Tuning a nanobody against a PepSY domain-containing protein

The target was a PepSY domain-containing protein from Pseudomonadota: MHKTKTLLLTGILSLFSTAAFASPVPSEIYKPIGARTVKAHHQGSGEFEYEADLPSKRISIPSLAEKVIAYARSHGFQIVESKIKHDDADLKFKRGNQELDVSIEDKGHRIEYKADLDLDNH

The starting nanobody, numbered sequentially along its chain, was: QVQLVESGGGLVQPGGSLRLSCAASGFDLRFFQMIWVRQAPGKGPEWIAYIRRGRSVIRDDSTKGRFTISRDNAKNTLYLQMTSLKPEDTALYYCARANHLRGKIDYRGPGTQVTVSS

Backbone model:
Amino acid sequence: MHKTKTLLLTGILSLFSTAAFASPVPSEIYKPIGARTVKAHHQGSGEFEYEADLPSKRISIPSLAEKVIAYARSHGFQIVESKIKHDDADLKFKRGNQELDVSIEDKGHRIEYKADLDLDNH
Amino acid sequence: QVQLVESGGGLVQPGGSLRLSCAASGFDLRFFQMIWVRQAPGKGPEWIAYIRRGRSVIRDDSTKGRFTISRDNAKNTLYLQMTSLKPEDTALYYCARANHLRGKIDYRGPGTQVTVSS
């Protein structure tokens, strides 16, 4: 939708005007191959939000979820909860007091990939 | 099996205070966003307070600072501290586990009744 993309671009330009404060996506977050980044920003102490879109039919939701699980485990995360369906997945991991959440959803025309990494040591 | 069980409701005078509890089982409360929702007779549900993972205490702005949500991770229990209660606070109060990334509720409890009357 042109209006939605225009609003996102306007918001992205404003954030990029202060790019000296932007952070790269943490290595703990799996970035699907061919994904287009929609949101990537640091918020709060240790929390990072990442959102990206993939073309539909590029990869099945269960296959993408399996790649996310393998990647998270290779970074020392353990599964807290895993719900995988053909059209969506919700994954929650922990590494000590650190947390990683991943949500994958088939929107029909694209796959929406969201991750939230909390490195706060509570 | 995920379960949420509320307690601490009851009859209270206007201006009084009440502390609601929500005991969680089948999951570790600290890794999830939790919310308190209330539903008055004949009305839709009202989202009144939430607490993000990694936070211990939040004051809810929807009640102008009268309600405070908190949790005790060691007891796997969520709390709602309610003060300056008014008759319009009369409702069934229930806790829920939210899916933060999707903006929806995964699970909820049966609720505990709060009645504020003179």

Every structure and binding effect described here was computed rather than measured.

The first mutant was Arg53Gly+Gly54Asn+Asn99Pro. The binder's Arg53 had formed salt bridges with target Glu99, Asp101 and Asp116, while Gly54 and Asn99 hydrogen-bonded to target His122 and Asp90, respectively. Swapped into the starting design, these mutations were predicted to impair binding severely. No reliable pose emerged to show why.

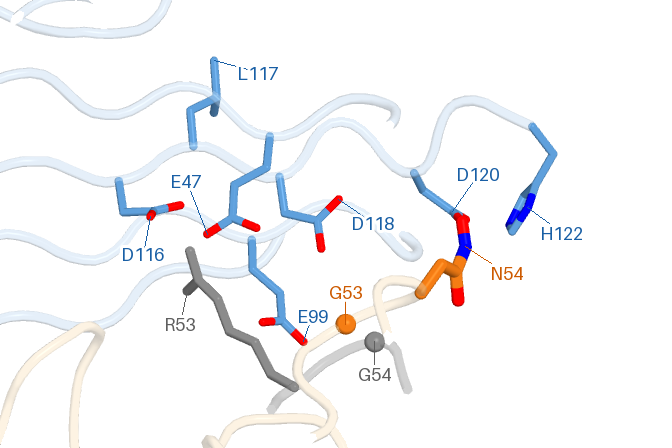
Arg53Gly+Gly54Asn near target Glu99, Asp116 and His122, with old side chains gray, new ones orange and target residues blue. Only one of the repeated predictions is pictured each time, with dashes for its possible hydrogen bonds; the text goes by what most predictions agree on, which may be fewer bonds.

Phe31Tyr+Arg52Ser+Arg102Pro changed a ring lying on target Val80, Lys92, Lys94 and Glu99, an arginine grazing Glu47, and another paired with Asp90 and Glu105. The mutant was expected to fall far short of the starting design. It could not be placed confidently, but proline may have distorted CDR3 while removing a useful charge.

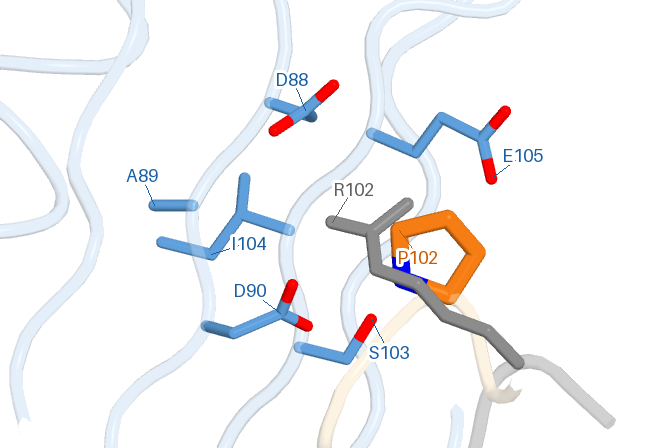
Arg102Pro laid onto the earlier pose, near target Asp88, Asp90 and Glu105.

Next came Phe32Tyr+Gly54Tyr+Leu101Lys. Phe32 had rested on target Glu81 and Lys92, Gly54 bonded to target His122, and Leu101 lay against target Asp101, Val102, Ser103 and Lys114. This mutant was predicted to bind far less avidly. Its pose was too uncertain to suggest a cause.

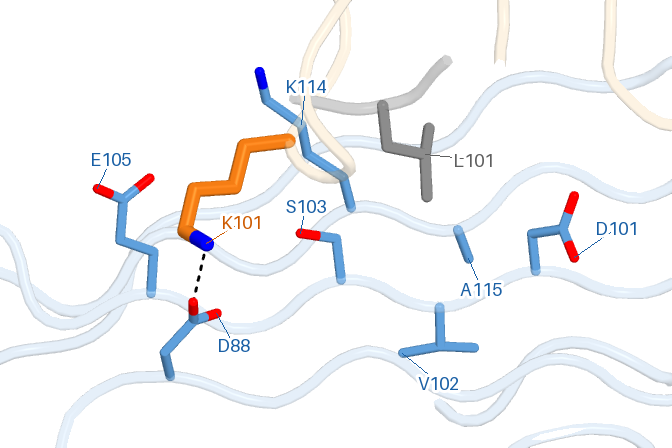
Leu101Lys near target Asp101, Val102, Ser103 and Lys114.

Phe32Gln+Arg52Asn+Arg53Gln replaced the ring on target Glu81 and Lys92, along with two arginines facing acidic target residues. The combination was computed to be strongly unfavorable. No dependable structure resulted, and the starting sequence remained the working design.

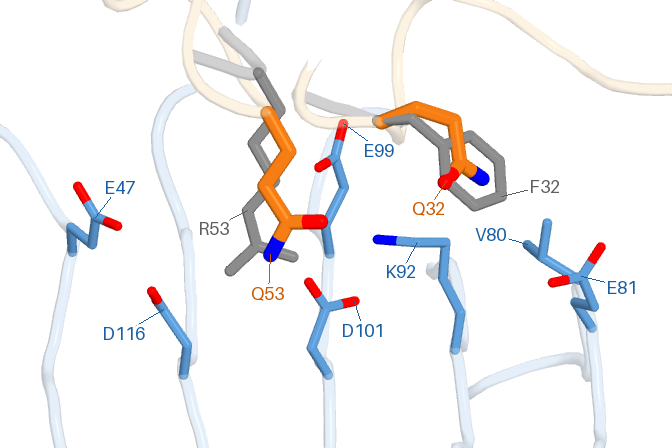
Phe32Gln+Arg53Gln laid onto the earlier pose, near target Glu81, Lys92 and Glu99.

Gly54Lys+Arg102Lys altered the glycine bonded to target His122 and the arginine paired with target Asp90 and Glu105. With these mutations, the modelled complex seemed more tightly bound, and both were kept. Lys54 formed a salt bridge with target Asp118 and bonded to the backbone of target Asn97, while Lys102 paired with target Asp88 and Asp90. Each lysine found an acidic partner, so either could have helped.

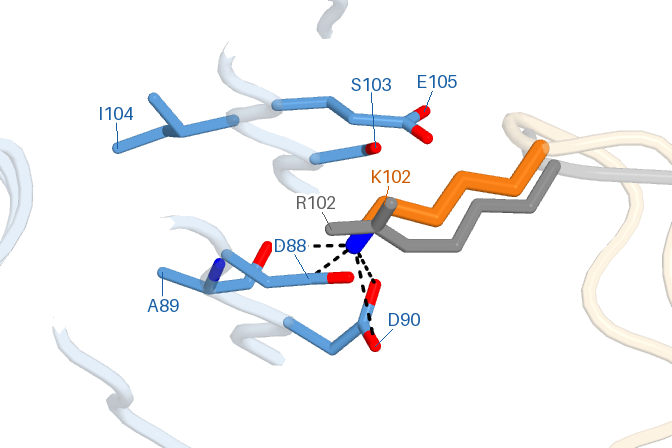
Arg102Lys near target Asp88, Asp90 and Glu105.

Phe31Lys+Phe32Glu put charges in place of the two rings lying against target Lys92. Introduced into the working design, it compromised predicted affinity. The pose shifted, and although Glu32 paired with target Lys92, it also approached target Glu99, while Lys31 sat near target Lys94. Repulsion and lost packing probably outweighed the new salt bridge.

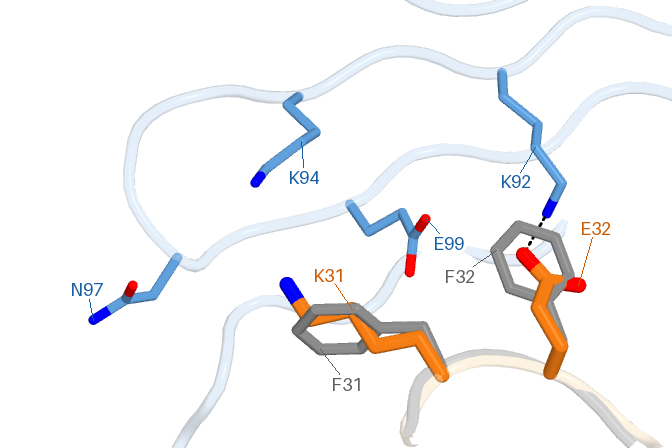
Phe31Lys+Phe32Glu near target Lys92, Lys94 and Glu99, with the old binder laid onto the new pose.

His100Tyr+Leu101Gly changed a histidine hydrogen-bonded to target Asp116 and the leucine nestled against the target's strands. Swapped in, the pair was predicted to weaken binding greatly. No trustworthy pose was found, though glycine plausibly both removed packing and loosened the loop.

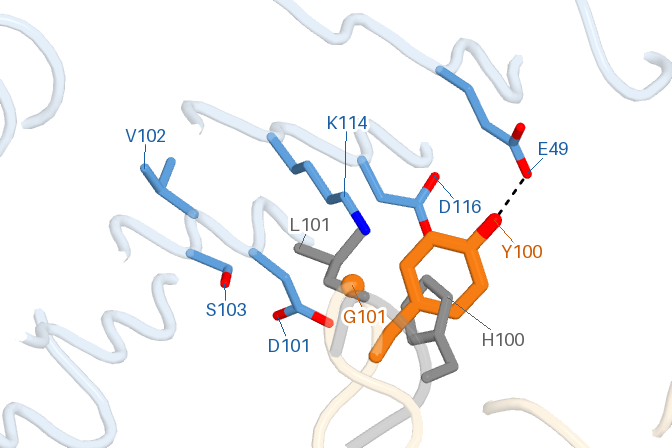
His100Tyr+Leu101Gly near target Asp101, Lys114 and Asp116.

Before Arg55Ser+Asn99Ser+Lys102Ala, Arg55 only brushed the target, whereas Asn99 and Lys102 both held target Asp90. Given these mutations, the binder was expected to fall far below the working design. Its placement was uncertain, but shorter, neutral side chains presumably served the acidic patch poorly.

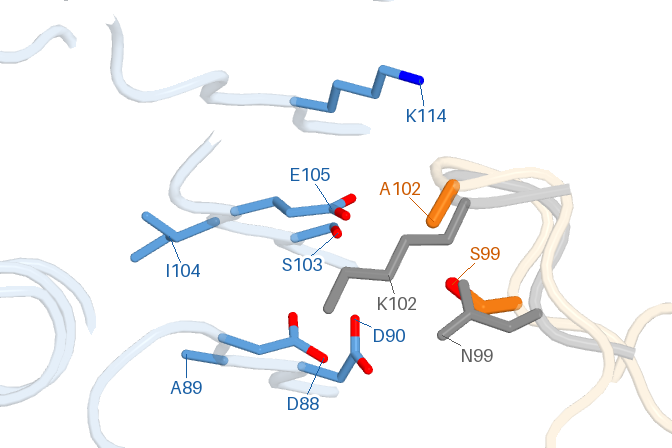
Asn99Ser+Lys102Ala near target Asp88, Asp90 and Glu105.

Phe31Tyr+Phe32Ile+Lys104Thr altered both rings on target Lys92 and a lysine paired with target Glu105. The mutant was predicted to bind much less avidly. Tyr31 hydrogen-bonded to target Lys94 but lost target Val80 and Lys92, Ile32 lost target Glu81, and Thr104 made no lasting contact. Thinner packing and the missing salt bridge may both have mattered.

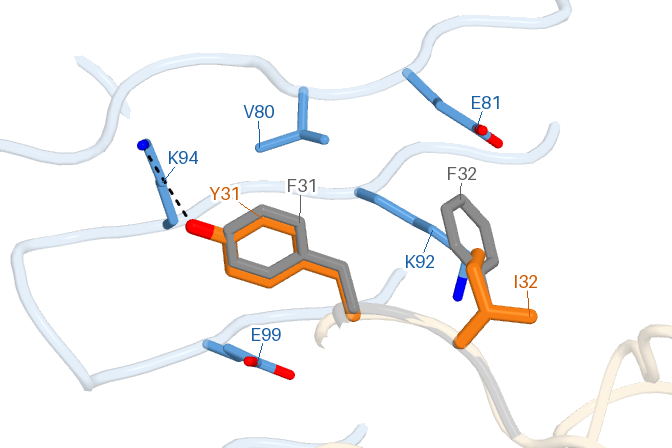
Phe31Tyr+Phe32Ile near target Val80, Glu81, Lys92 and Lys94.

Phe31Trp+Lys54Val+Arg55Lys changed the ring on target Lys92 and Lys94, the lysine paired with target Asp118, and an arginine skimming target Ser45. The set was computed to be favorable and became the working design. Trp31 kept the old contacts and added target Asn97, while Val54 and Lys55 touched little. Phe32 also reached target Val80, and Arg52 paired with target Asp101. Broader aromatic packing is a plausible reason, though tryptophan was not tested alone.

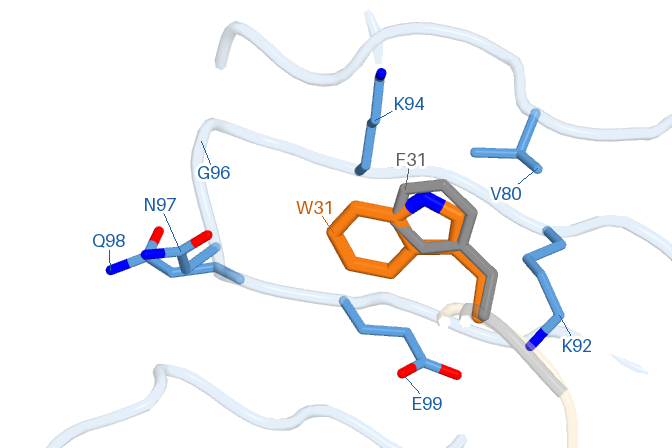
Phe31Trp near target Lys92, Lys94, Asn97 and Glu99.

Arg30Tyr+Trp31His+Lys102Asn removed an arginine bonded to target Asn97, the broadly packed tryptophan, and the lysine on target Asp88 and Asp90. The modelled complex seemed more loosely bound. Tyr30 found no steady partner, while His31 and Asn102 hydrogen-bonded to target Glu99 and Ser103, respectively. These bonds, and new salt bridges elsewhere, apparently could not repay the lost packing and charge.

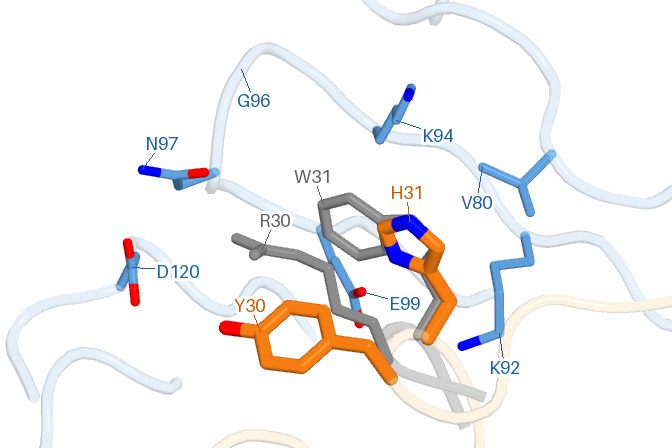
Arg30Tyr+Trp31His near target Lys92, Asn97 and Glu99.

Arg53Gly+Lys55Arg+Ser56Ala removed an arginine then paired with target Glu99 and Asp118 and changed two residues with little or no contact. Introduced into the binder, it improved predicted affinity and was carried forward. Gly53 merely grazed target Asn121, the other two made no steady contact, and Arg52 lost its bridge to target Asp101. The contacts did not explain the gain. Arg53Gly had also appeared in the first mutant, so a poor combination need not condemn each member.

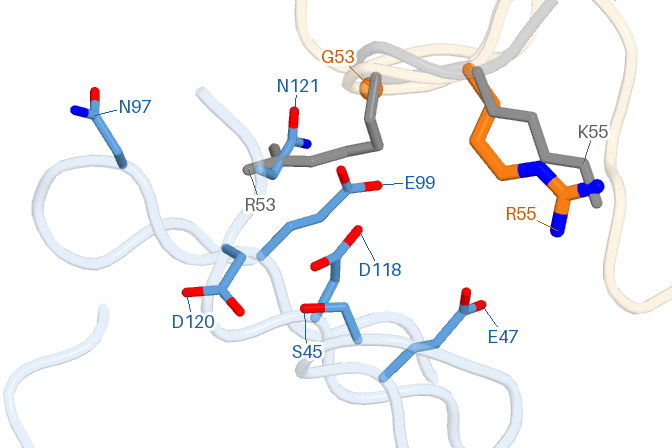
Arg53Gly+Lys55Arg near target Ser45, Glu99, Asp118 and Asn121.

Leu101Trp+Tyr107Glu replaced the leucine on the target's strands and a tyrosine hydrogen-bonded to target Lys83. Swapped into the working design, it impaired predicted binding. Trp101 spread onto target Ala115 and Asp116 but lost the backbone bond to target Lys114. Glu107 found no stable partner, and Lys102 lost part of its hold. The larger ring may have unsettled the loop.

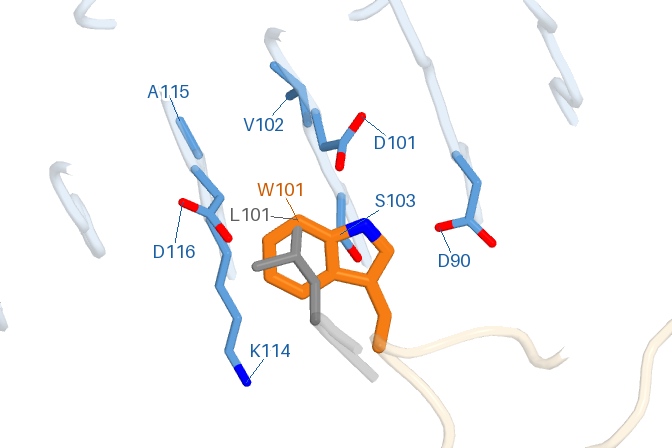
Leu101Trp near target Val102, Lys114, Ala115 and Asp116.

Arg52Trp+His100Ser changed an arginine then paired with target Glu47 and Asp116, and a histidine touching target Asp101 and Asp116. The mutant was expected to fall short of the working design. Trp52 engaged target Glu99 and, with Val54, target Asn121, but Ser100 held nothing steadily. Giving up the original acidic partners probably cost more than these contacts returned.

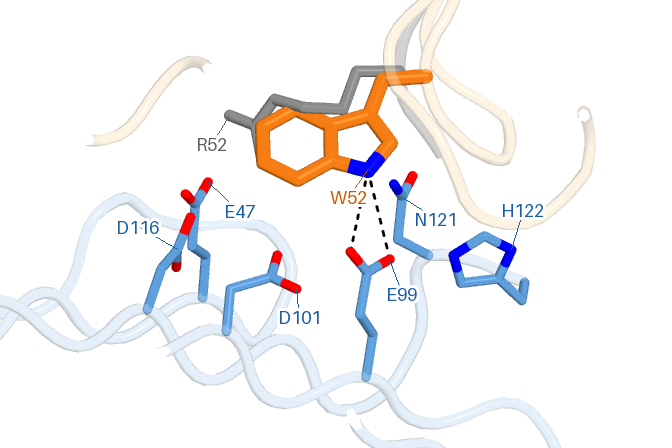
Arg52Trp near target Glu47, Glu99, Asp116 and Asn121.

Phe32Ile+Gly53Gln+Val54Ser altered the ring on target Val80, Glu81 and Lys92, the glycine near target Asn121, and a valine by then resting on target His122. It was predicted to bind far less avidly. The pose shifted, Gln53 bonded to target Glu99, Ser54 hardly touched anything, and Ile32 kept only target Lys92. As before, branched isoleucine seemed a poor substitute for a flat ring.

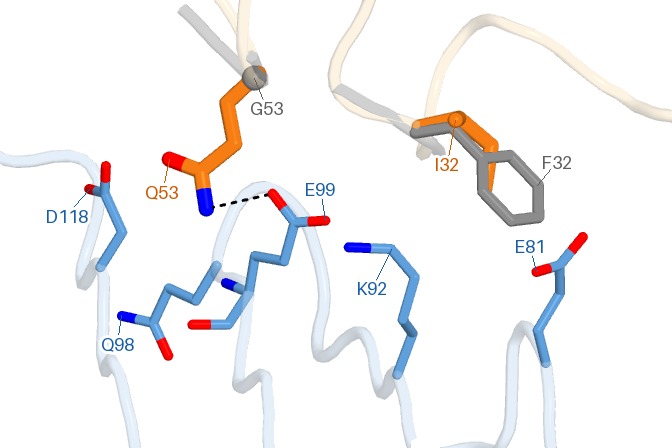
Phe32Ile+Gly53Gln near target Glu81, Lys92 and Glu99, with the old binder laid onto the new pose.

Arg30His+Phe32Tyr+Tyr107Thr changed an arginine brushing target Asn121, the same ring, and the tyrosine bonded to target Lys83. It was computed to be unfavorable. His30 stayed peripheral, Tyr32 hydrogen-bonded to target Glu81 but left target Val80, and Thr107 did not hold target Lys83. Either loss could have been responsible.

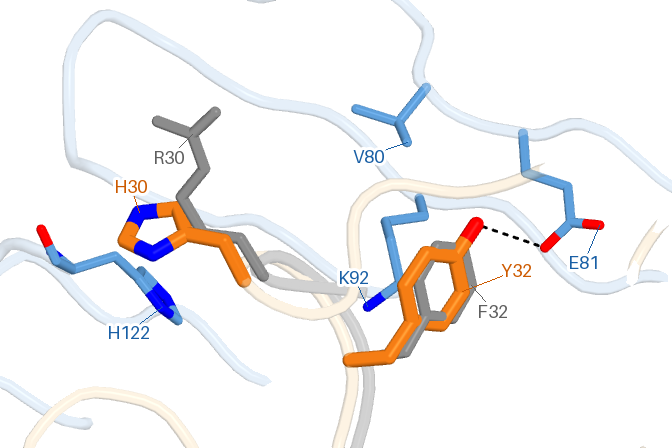
Arg30His+Phe32Tyr near target Val80, Glu81, Lys92 and His122.

Phe32Trp+Lys102Gln enlarged that ring and neutralized the lysine on target Asp88 and Asp90. The modelled complex seemed much more loosely bound. Trp32 lost target Val80, and Gln102 hydrogen-bonded to target Asp88, Asp90 and Ser103. Those bonds were probably weak replacements for salt bridges, although the ring may have shared the blame.

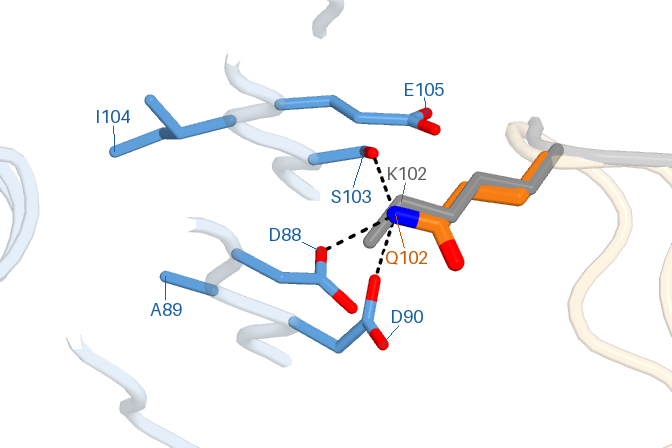
Lys102Gln near target Asp88, Asp90 and Ser103.

The best design overall carried Phe31Trp+Arg53Gly+Gly54Val+Ser56Ala+Arg102Lys and was predicted to bind far better than the start: QVQLVESGGGLVQPGGSLRLSCAASGFDLRWFQMIWVRQAPGKGPEWIAYIRGVRAVIRDDSTKGRFTISRDNAKNTLYLQMTSLKPEDTALYYCARANHLKGKIDYRGPGTQVTVSS

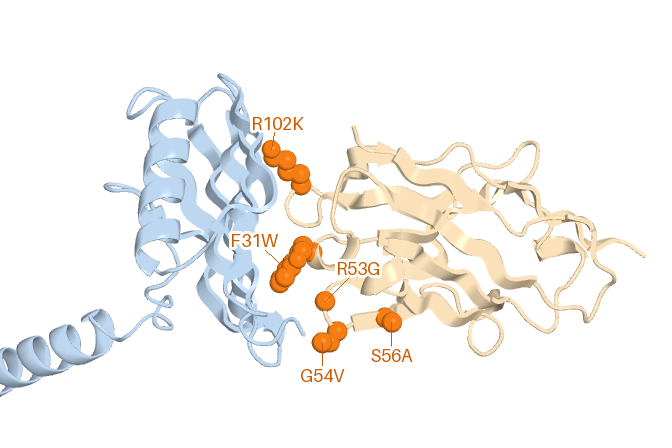
The final complex, with the target pale blue, the binder pale orange and side chains that differ from the start as orange spheres.

For this target, the predictions favored two aromatic residues in CDR1: Trp31 against target Lys94, Asn97 and Glu99, and Phe32 against target Val80, Glu81 and Lys92. The long stems of lysine and glutamate can offer rings a packing surface despite their charged tips. In CDR3 they favored a medium-sized hydrophobic residue, Leu101, on the target's strands, and a positive one, Lys102, at target Asp88 and Asp90. Asn99, His100 and Tyr107 supplied hydrogen bonds to target Asp90, Asp116 and Lys83, respectively. In CDR2, Arg52 met target Glu47 and Asp116, while binder positions 53 and 54 could do without salt bridges.

Because mutations always came in groups, the warnings are inferences. The predictions argued against charges at binder positions 31 and 32, against replacing Phe32 or Leu101, against proline in CDR3, and against neutralizing position 52 or 102.